# Minibinder replacements against a bacterial DUF5318 domain-containing protein

The target was a DUF5318 domain-containing protein from bacteria.

Target sequence: MQRKPSDQPRAPRPTFGRSKRSQLNVIDYTLAKRALLRDAQAGLQSVNELCDAHPELMRAAKYVGEPTRSDCPVCKKDKLVLLAYVYGDRLKQENGRVWSIDTGMRMAAADPDTCCYVVEVCRSCQWNHLREAFTGRQTATG

Starting binder: SELAVEDFQAFLFKFLRGKGLVTAEDLEEALNEFFKRKGYPPLSEKQKKIVDDFFEENGGKIAFSRLLRDPTMERIVASFIKANARQ

Co-folded model of the target and the binder:
């Protein structure tokens, strides 16, 4: 059974984070993020190990990162941006690469076996963490 | 301070750095490093065998994205967290 009609929300937009109709099998990593940051504040987790964004991710963040209003939870000197890692059997050499949110959503919508992993990144201190993961549209409408 | 499967999944994602296919050895190394960073013991031989058997039943290599969504893997990891975090 499909959740309520997709056109019930006021004006869902076909962009990441603004429309949930095309996202399936959503996993939310917010609690894992909070737990990790609590451990870091308590000295139980090294901050240097958390601010380890890969150079490819940092480059993508600078050029195609999706802006947010959220401050970096570590340095508090910059706003976080979002990017998408996209995996799928049919992606071949593009499998596991990082993309803009819009491109990642388009790739996931094209193939139900494609999975999108949304990461937040601080361009200043290299903090990075998963926000959510989802698969593309494979409607169970019916 | 309580560990959940999602904590390991977030760690695993960064640890494998976009690797497309995962082996039992890859997952075991990731679990050992995760537990080490949290101050818990590494996998026991019995736990390693559980991971080895899971991968053997699934062809020896599992696509990373499918591994993260696999309910059996989630139960295995949750069990290891409960066992190893009781120290």
């Amino acid at each position: 059974m499909q959740r309520k009609p997709s056109d019930q929300p006021r004006a869902p937009r076909p962009t990441f984070g603004r429309s949930k109709r095309s996202q399936l099998n959503v996993i939310d990593y917010t609690l894992a993020k909070r737990a990790l940051l609590r451990d870091a504040q308590a000295g139980l987790q090294s901050v240097n190990e958390l601010c380890d964004a890969h150079p490819e991710l940092m480059r993508a963040a600078k050029y195609v990162g999706e802006p947010t209003r959220s401050d970096c939870p570590v340095c508090k000197k910059d706003k976080l941006v979002l990017l998408a890692y996209v995996y799928g059997d049919r992606l071949k050499q593009e499998n596991g690469r990082v993309w803009s949110i819009d491109t990642g959503m388009r790739m996931a919508a094209a193939d139900p076996d494609t999975c999108c992993y949304v990461v937040e990144v601080c361009r200043s201190c290299q903090w990075n963490h998963l926000r959510e993961a989802f698969t593309g549209r494979q409607t169970a409408t019916g | 301070s309580e560990l959940a499967v999602e904590d390991f999944q977030a760690f695993l994602f960064k640890f494998l750095r976009g690797k497309g296919l995962v082996t039992a050895e890859d997952l075991e190394e990731a679990l050992n490093e995760f537990f080490k960073r949290k101050g818990y013991p590494p996998l026991s031989e019995k736990q390693k065998k559980i991971v080895d058997d899971f991968f053997e039943e699934n062809g020896g290599k599992i696509a990373f994205s499918r591994l993260l969504r696999d309910p059996t893997m989630e139960r295995i990891v949750a069990s290891f967290i409960k066992a190893n975090a009781r120290q």

Nothing was measured in a laboratory: every structure and every effect on binding described here was a computational prediction.

## The target's tyrosine-rich strands

Round 1 put methionine in place of Ser65, a residue of the binder's helix 4 that rested against the target's Tyr87 and Tyr117. The binder was expected to bind less tightly, and the parent sequence stayed. Met65 still met both rings and made a backbone hydrogen bond to Tyr117, so the contacts did not explain the decline. A long, flexible side chain may have been awkward in a space that suited a small one.

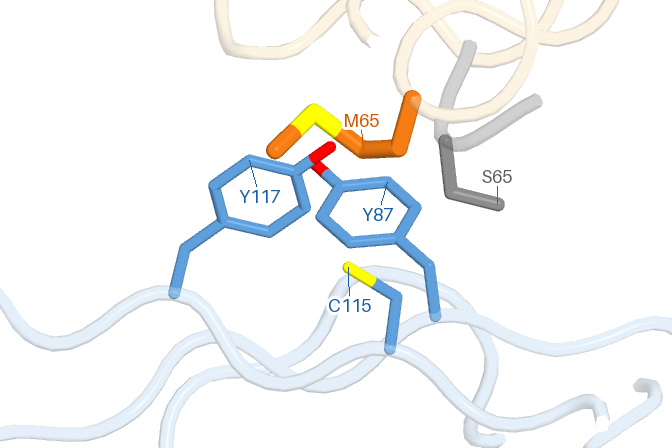
Methionine in place of Ser65 near the target's Tyr87, Cys115 and Tyr117, with the old side chain gray, the new one orange and target residues blue. These views use one predicted model apiece and draw its polar contacts as dashes; some don't hold up in repeat predictions, and the text doesn't count them.

Round 2 combined isoleucine in place of Phe13 with tyrosine in place of Lys38. In the binder's helix 1, Phe13 had nestled among the target's Tyr85, Tyr87, Tyr117, Val119 and Leu130, while Lys38 in helix 2 had formed a salt bridge with the target's Asp39. Predicted binding deteriorated sharply, and the pair was dropped. The binder could not be placed reliably on the target. Losing the ring, the charge or both could have been responsible.

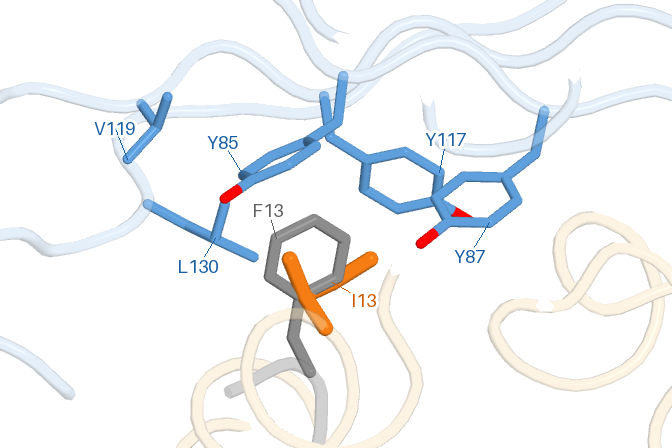
Isoleucine in place of Phe13, with the target's Tyr85, Tyr87, Tyr117, Val119 and Leu130.

Round 3 returned to the same hydrophobic patch with valine in place of Phe13, plus isoleucine in place of Gly18, a binder loop residue whose backbone hydrogen-bonded to the target's Tyr87. In the model this greatly impaired binding, and neither was kept. Val13 no longer reached the target's Tyr87 or Val119, and the backbone bond shifted to the binder's Arg17. Valine probably underfilled the patch, though isoleucine could also have strained the loop.

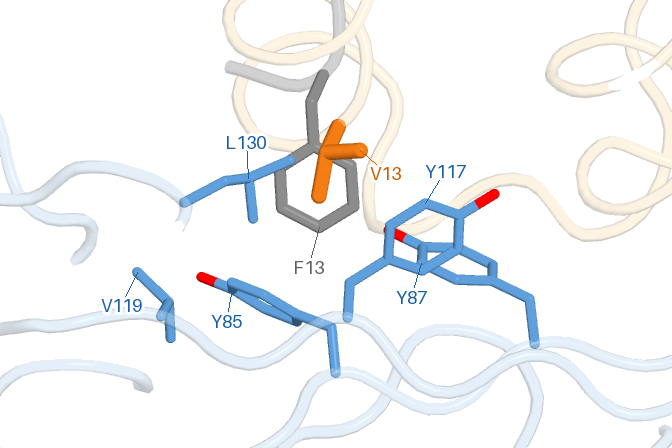
Valine in place of Phe13, with the target's Tyr85, Tyr87, Tyr117, Val119 and Leu130.

## Charged positions and their neighbors

Round 4 tried glutamate in place of Asp7, which lay in the binder's helix 1 against the target's Ala32. The binder was expected to bind more tightly, and this became the parent sequence. Glu7 covered both Ala32 and Ala35 on the target helix. Its extra methylene probably added enough nonpolar contact to outweigh the like charge of the target's nearby Asp39.

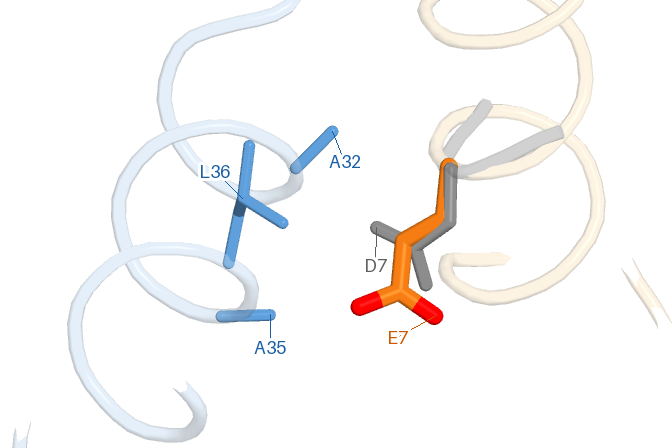
Glutamate in place of Asp7, beside the target's Ala32, Ala35 and Leu36.

Round 5 introduced histidine in place of Arg66, a residue of binder helix 4 that had formed a salt bridge with the target's Asp89. Predicted binding remained about the same, and arginine was retained. His66 only grazed Asp89, suggesting that the bridge contributed little, as is common for ion pairs exposed to water.

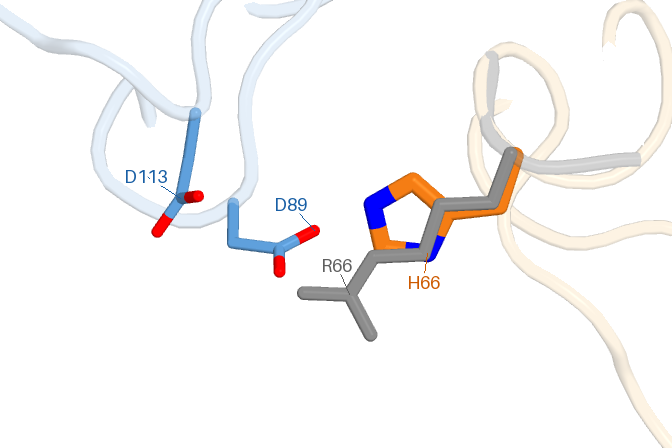
Histidine in place of Arg66, with the target's Asp89 and Asp113.

Round 6 paired tyrosine in place of Lys14 with serine in place of Arg69. The binder's Lys14 had been salt-bridged to the target's Asp52. Arg69, in helix 4, had hydrogen-bonded to the target backbone at Asn25 and Ala133 and leaned on Asn25 and Ile27. The modeled pair appeared to impair binding severely and was discarded. No dependable binding arrangement emerged, perhaps because charged anchors in separate helices were removed together.

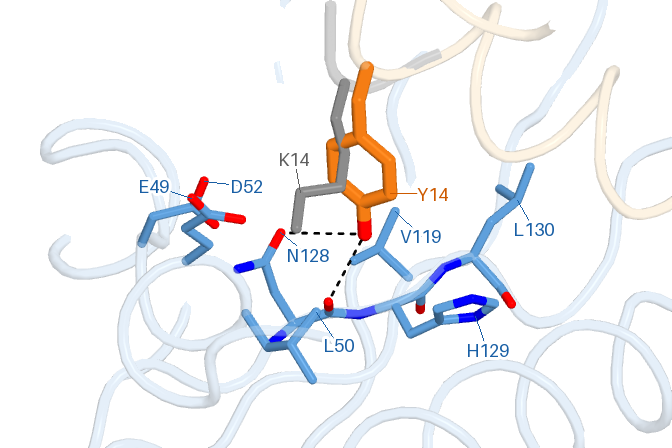
Tyrosine in place of Lys14, with target residues including Glu49, Leu50, Asp52 and Asn128.

Round 7 brought lysine in place of Glu7, which had covered the target's Ala32 and Ala35, and glycine in place of Ala10, which had brushed the target's Tyr29, His129 and Leu130. The binder was expected to bind less tightly, so the parent sequence stood. Lys7 reached the target's Leu36 and paired with Asp39, but the binder's Lys38 lost its own bridge to that aspartate. One salt bridge may simply have displaced another, while glycine could have loosened helix 1.

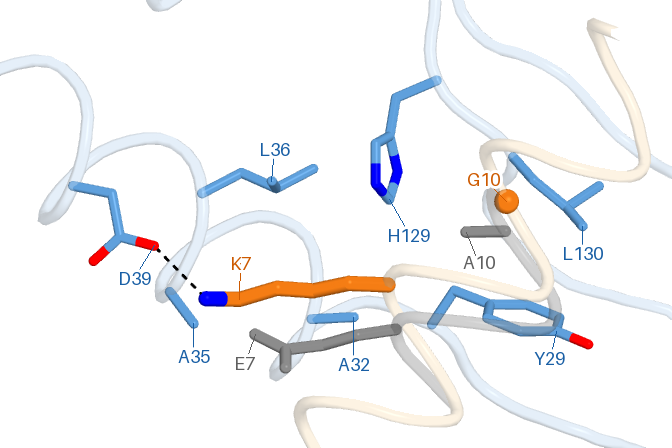
Lysine in place of Glu7 and glycine in place of Ala10, with target residues including Tyr29, Ala32, Ala35, Leu36, Asp39 and Leu130.

## The binder's loops and later helices

Round 8 tested threonine in place of Ala63, a binder loop residue in faint contact with the target's Asp89. Predicted binding was essentially unchanged, and alanine stayed. Thr63 was just as marginal, which probably explained the tolerance. Elsewhere, the binder's Ser65 traded packing against the target's Tyr117 for a hydrogen bond, and Glu7 slipped off the target's Ala35.

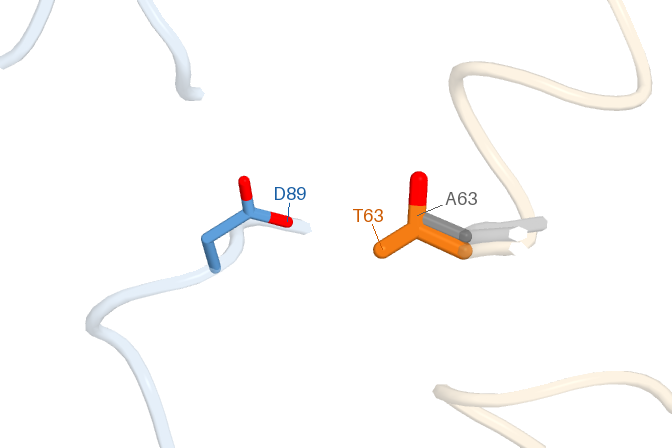
Threonine in place of Ala63, near the target's Asp89.

Round 9 placed arginine in place of Lys19 and proline in place of Gly20, in the loop after the binder's helix 1. The old residues had only skimmed the target's Tyr87 and Asn95, respectively. The modeled pair appeared to enhance binding, and both entered the parent sequence. Pro20 settled against Asn95, Arg19 still hardly met Tyr87, and the binder's Gly18 lost its bond to that tyrosine. Proline may have stiffened the loop usefully, but this round could not divide the credit.

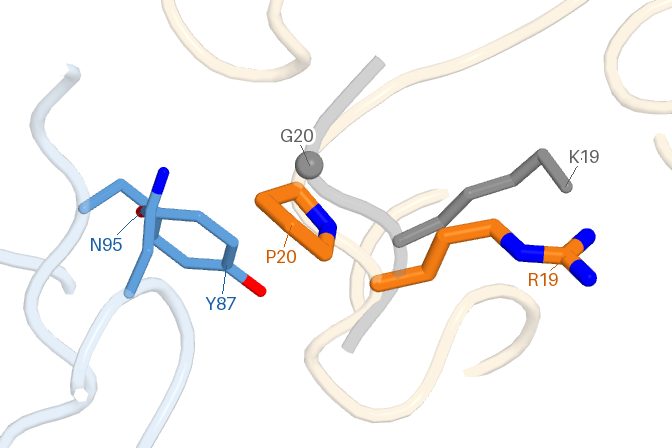
Proline in place of Gly20 and arginine in place of Lys19, with the target's Tyr87 and Asn95.

Round 10 used arginine in place of Asp53, in the binder's helix 3, which had no lasting contact with the target. The binder was expected to bind about as tightly, and aspartate was retained. Arg53 made no stable contact either, so the position was presumably too remote for a charge reversal to matter.

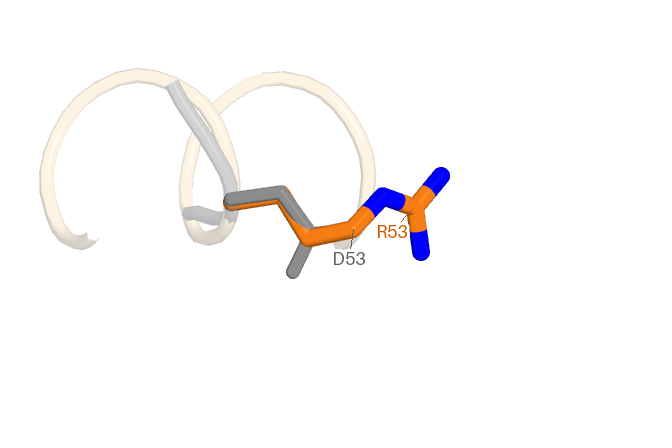
Arginine in place of Asp53, with no target residue close enough to be drawn.

Round 11 put phenylalanine in place of Leu68, which sat in the binder's helix 4 against the target's Tyr117. Predicted binding improved, and the replacement was carried forward. Phe68 kept the same partner, and a ring probably fitted that tyrosine better. Around it, the binder's Arg17 came to rest on the target's Tyr85, Gly18 regained its bond to the target's Tyr87, and Ser65 switched from packing to hydrogen bonding with Tyr117. The binder's Leu3 left the target's Ala32.

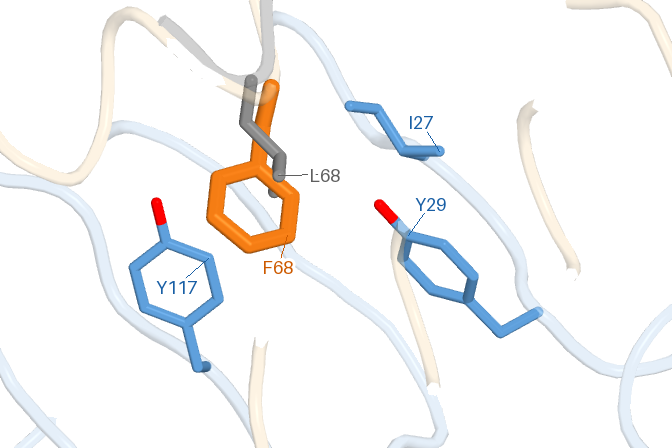
Phenylalanine in place of Leu68, with the target's Ile27, Tyr29 and Tyr117.

## Helix 1 and the surfaces around it

Round 12 tried leucine in place of Ala10, the binder residue that lightly touched the target's Tyr29, His129 and Leu130. In the model this impaired binding, and it was set aside. Leu10 pressed against those residues and Ala32, but the binder's Glu7 lost the target's Ala32 and Lys38 lost the target's Asp39. The added bulk probably nudged the binder out of position, so more contact at one site cost contacts elsewhere.

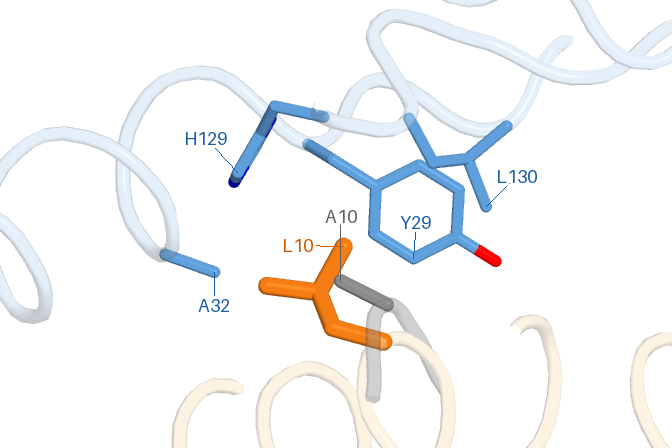
Leucine in place of Ala10, among the target's Tyr29, Ala32, His129 and Leu130.

Round 13 combined glycine in place of Arg17 with tryptophan in place of Phe64. The binder's Arg17, just past helix 1, had hydrogen-bonded to the target's His54, lain along His54 and Tyr85, and paired with Glu56. Phe64 in helix 4 had met the target's Tyr87 and Tyr117. The binder was expected to bind far less tightly, and neither replacement was kept. Gly17 held nothing steadily. Trp64 kept both tyrosines, but the binder's Ser65 and Arg69 lost hydrogen bonds to the target's Tyr117 and Ala133, respectively. The missing arginine was a plausible cause, as was crowding by tryptophan.

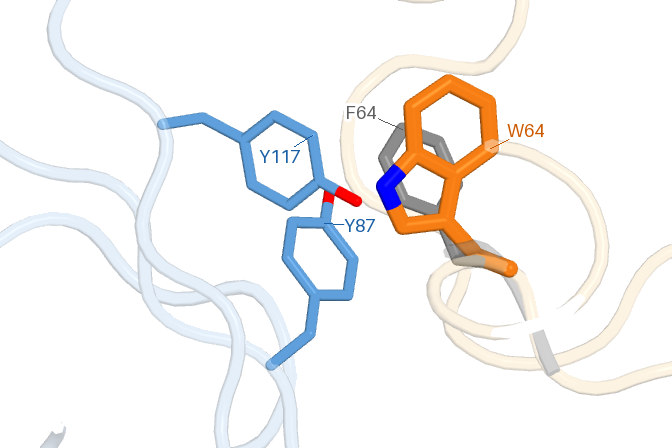
Tryptophan in place of Phe64, with the target's Tyr87 and Tyr117.

Round 14 introduced glutamine in place of Leu3 and aspartate in place of Gln9. The binder's Leu3 had rested on the target's Leu31, while Gln9 had lain against and hydrogen-bonded to the target's Tyr29. Predicted binding deteriorated, leaving the parent sequence unchanged. Gln3 made only glancing contacts, and Asp9 stayed on Tyr29 without the hydrogen bond. Either the lost hydrophobic contact or the lost bond could have mattered.

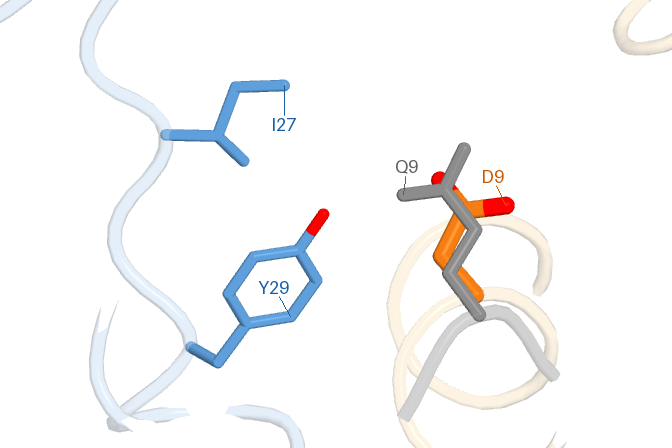
Aspartate in place of Gln9, with the target's Ile27 and Tyr29.

Round 15 paired methionine in place of Leu3, again opposite the target's Leu31, with histidine in place of Phe13, then lodged among the target's Tyr85, Tyr117, Val119 and Leu130. The modeled pair appeared to weaken binding and was dropped. Met3 preserved its contact. His13 hydrogen-bonded to the target's Tyr87 but lost Val119, and the binder's Gly18 gave up its bond to Tyr87. A smaller, more polar ring probably suited this patch less well, although methionine was not tested separately.

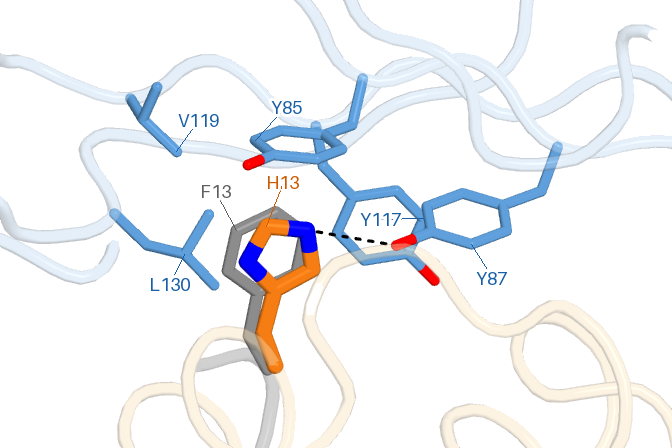
Histidine in place of Phe13, with the target's Tyr85, Tyr87, Tyr117, Val119 and Leu130.

Round 16 brought tyrosine in place of Lys14, the binder's salt-bridge partner for the target's Asp52, and lysine in place of Arg19, which grazed the target's Tyr87. The binder was expected to bind much less tightly, and both were rejected. Tyr14 lay against Asp52 and hydrogen-bonded to it, probably a poor substitute for an opposite charge. Lys19 touched Tyr87 as faintly as arginine had.

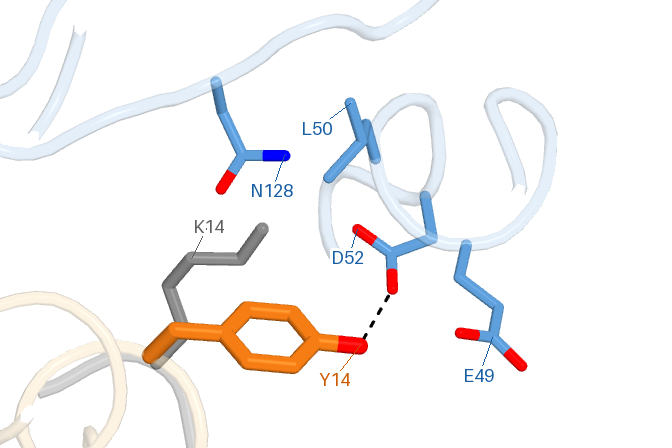
Tyrosine in place of Lys14, with the target's Glu49, Leu50, Asp52 and Asn128.

Round 17 tested valine in place of Gln9, which hydrogen-bonded to the target's Tyr29, and histidine in place of Pro20, which sat against the target's Asn95. Predicted binding declined, and the parent sequence stood. Val9 touched Tyr29 but could not make that bond. His20 met the target's Tyr87 as well as Asn95, yet the binder's Arg17 and Gly18 lost their holds on the target's Tyr85 and Tyr87, respectively. The missing bond at position 9 and a looser loop were both possible causes.

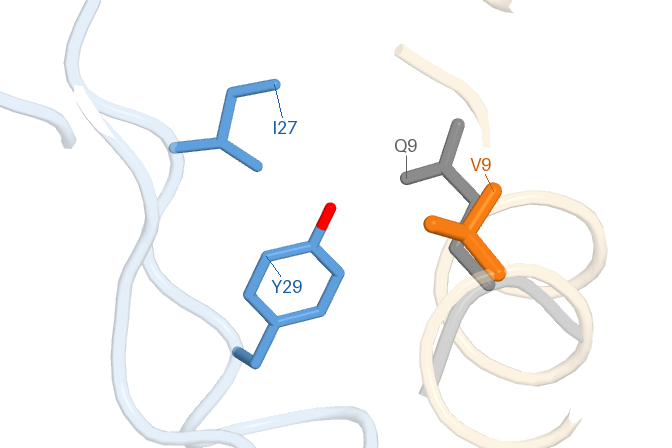
Valine in place of Gln9, with the target's Ile27 and Tyr29.

Round 18 examined tyrosine in place of Lys14 alone, at the binder's salt bridge to the target's Asp52. In the model it impaired binding, and lysine stayed. Tyr14 again offered a neutral hydrogen bond, supporting the inference that Asp52 preferred a positive partner. The decline was smaller than in round 16, which suggested that the binder's Arg19 also mattered, at least alongside Tyr14. Its faint contact did not explain why.

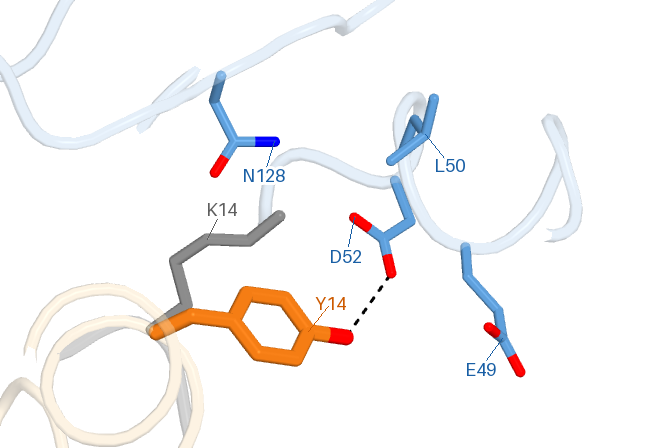
Tyrosine alone in place of Lys14, with the target's Glu49, Leu50, Asp52 and Asn128.

Round 19 put tyrosine in place of Phe13, the binder's ring among the target's Tyr85, Tyr117, Val119 and Leu130. The binder was expected to bind about as tightly, and phenylalanine was retained. Tyr13 exchanged the target's Tyr117 for His129 and hydrogen-bonded to Asn128. Keeping the benzene ring probably preserved the fit, with the hydroxyl bringing no net gain.

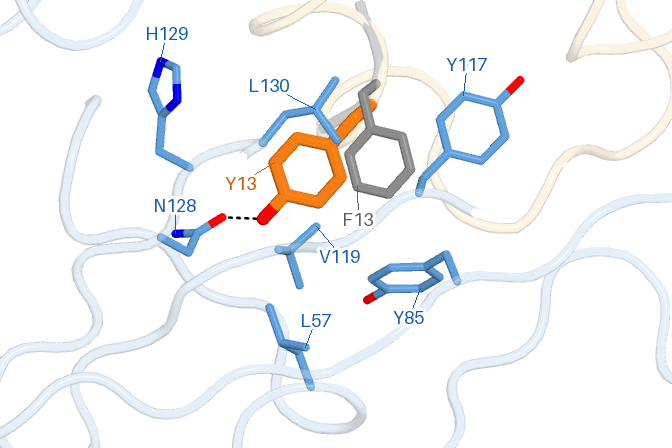
Tyrosine in place of Phe13, with target residues including Tyr85, Tyr117, Val119, Asn128, His129 and Leu130.

## What the target wants from a binder

The best design was the parent sequence from round 11, carrying Glu7, Arg19, Pro20 and Phe68. It was predicted to bind far better than the starting binder, with a confidently modeled interface.

Final binder: SELAVEEFQAFLFKFLRGRPLVTAEDLEEALNEFFKRKGYPPLSEKQKKIVDDFFEENGGKIAFSRLFRDPTMERIVASFIKANARQ

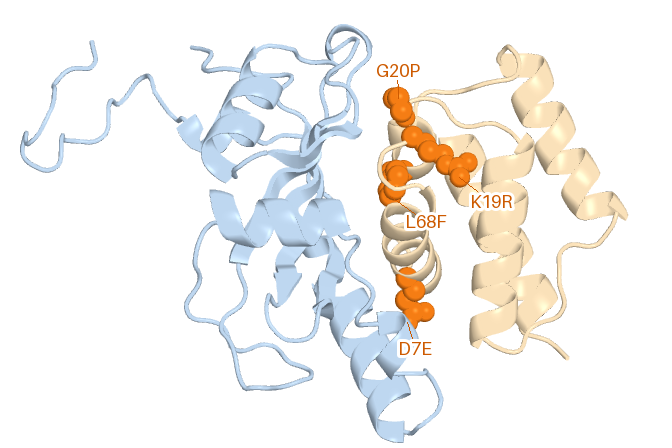
The whole final complex, with the target pale blue, the binder pale orange and the side chains that differ from the start as orange spheres.

The predictions favored aromatic side chains against the target's tyrosine-rich strands: phenylalanine or tyrosine at binder position 13, and phenylalanine at 68, beside the retained Phe64. They preferred serine to methionine at 65 and alanine to leucine at 10, so extra bulk was not useful everywhere. Opposite the target's Ala32, glutamate at 7 did better than aspartate. In the binder's loop, Arg19 and Pro20 were favored as a pair.

Around this core, the predictions favored lysine at binder position 14 for the target's Asp52. They also supported keeping the binder's Arg17 for the target's His54 and Glu56, Lys38 for Asp39, Arg69 for the backbone at Asn25 and Ala133, Gln9 for Tyr29 and Leu3 for Leu31, although these were only ever changed alongside other residues. Binder positions 53, 63 and 66 tolerated the replacements tried.

The predictions argued against crowding the binder's positions 10 and 65 or trading the charge at 14 for a neutral hydrogen bond. On the evidence of paired replacements, they also disfavored small or branched side chains at 13 and glycine at 10 or 17.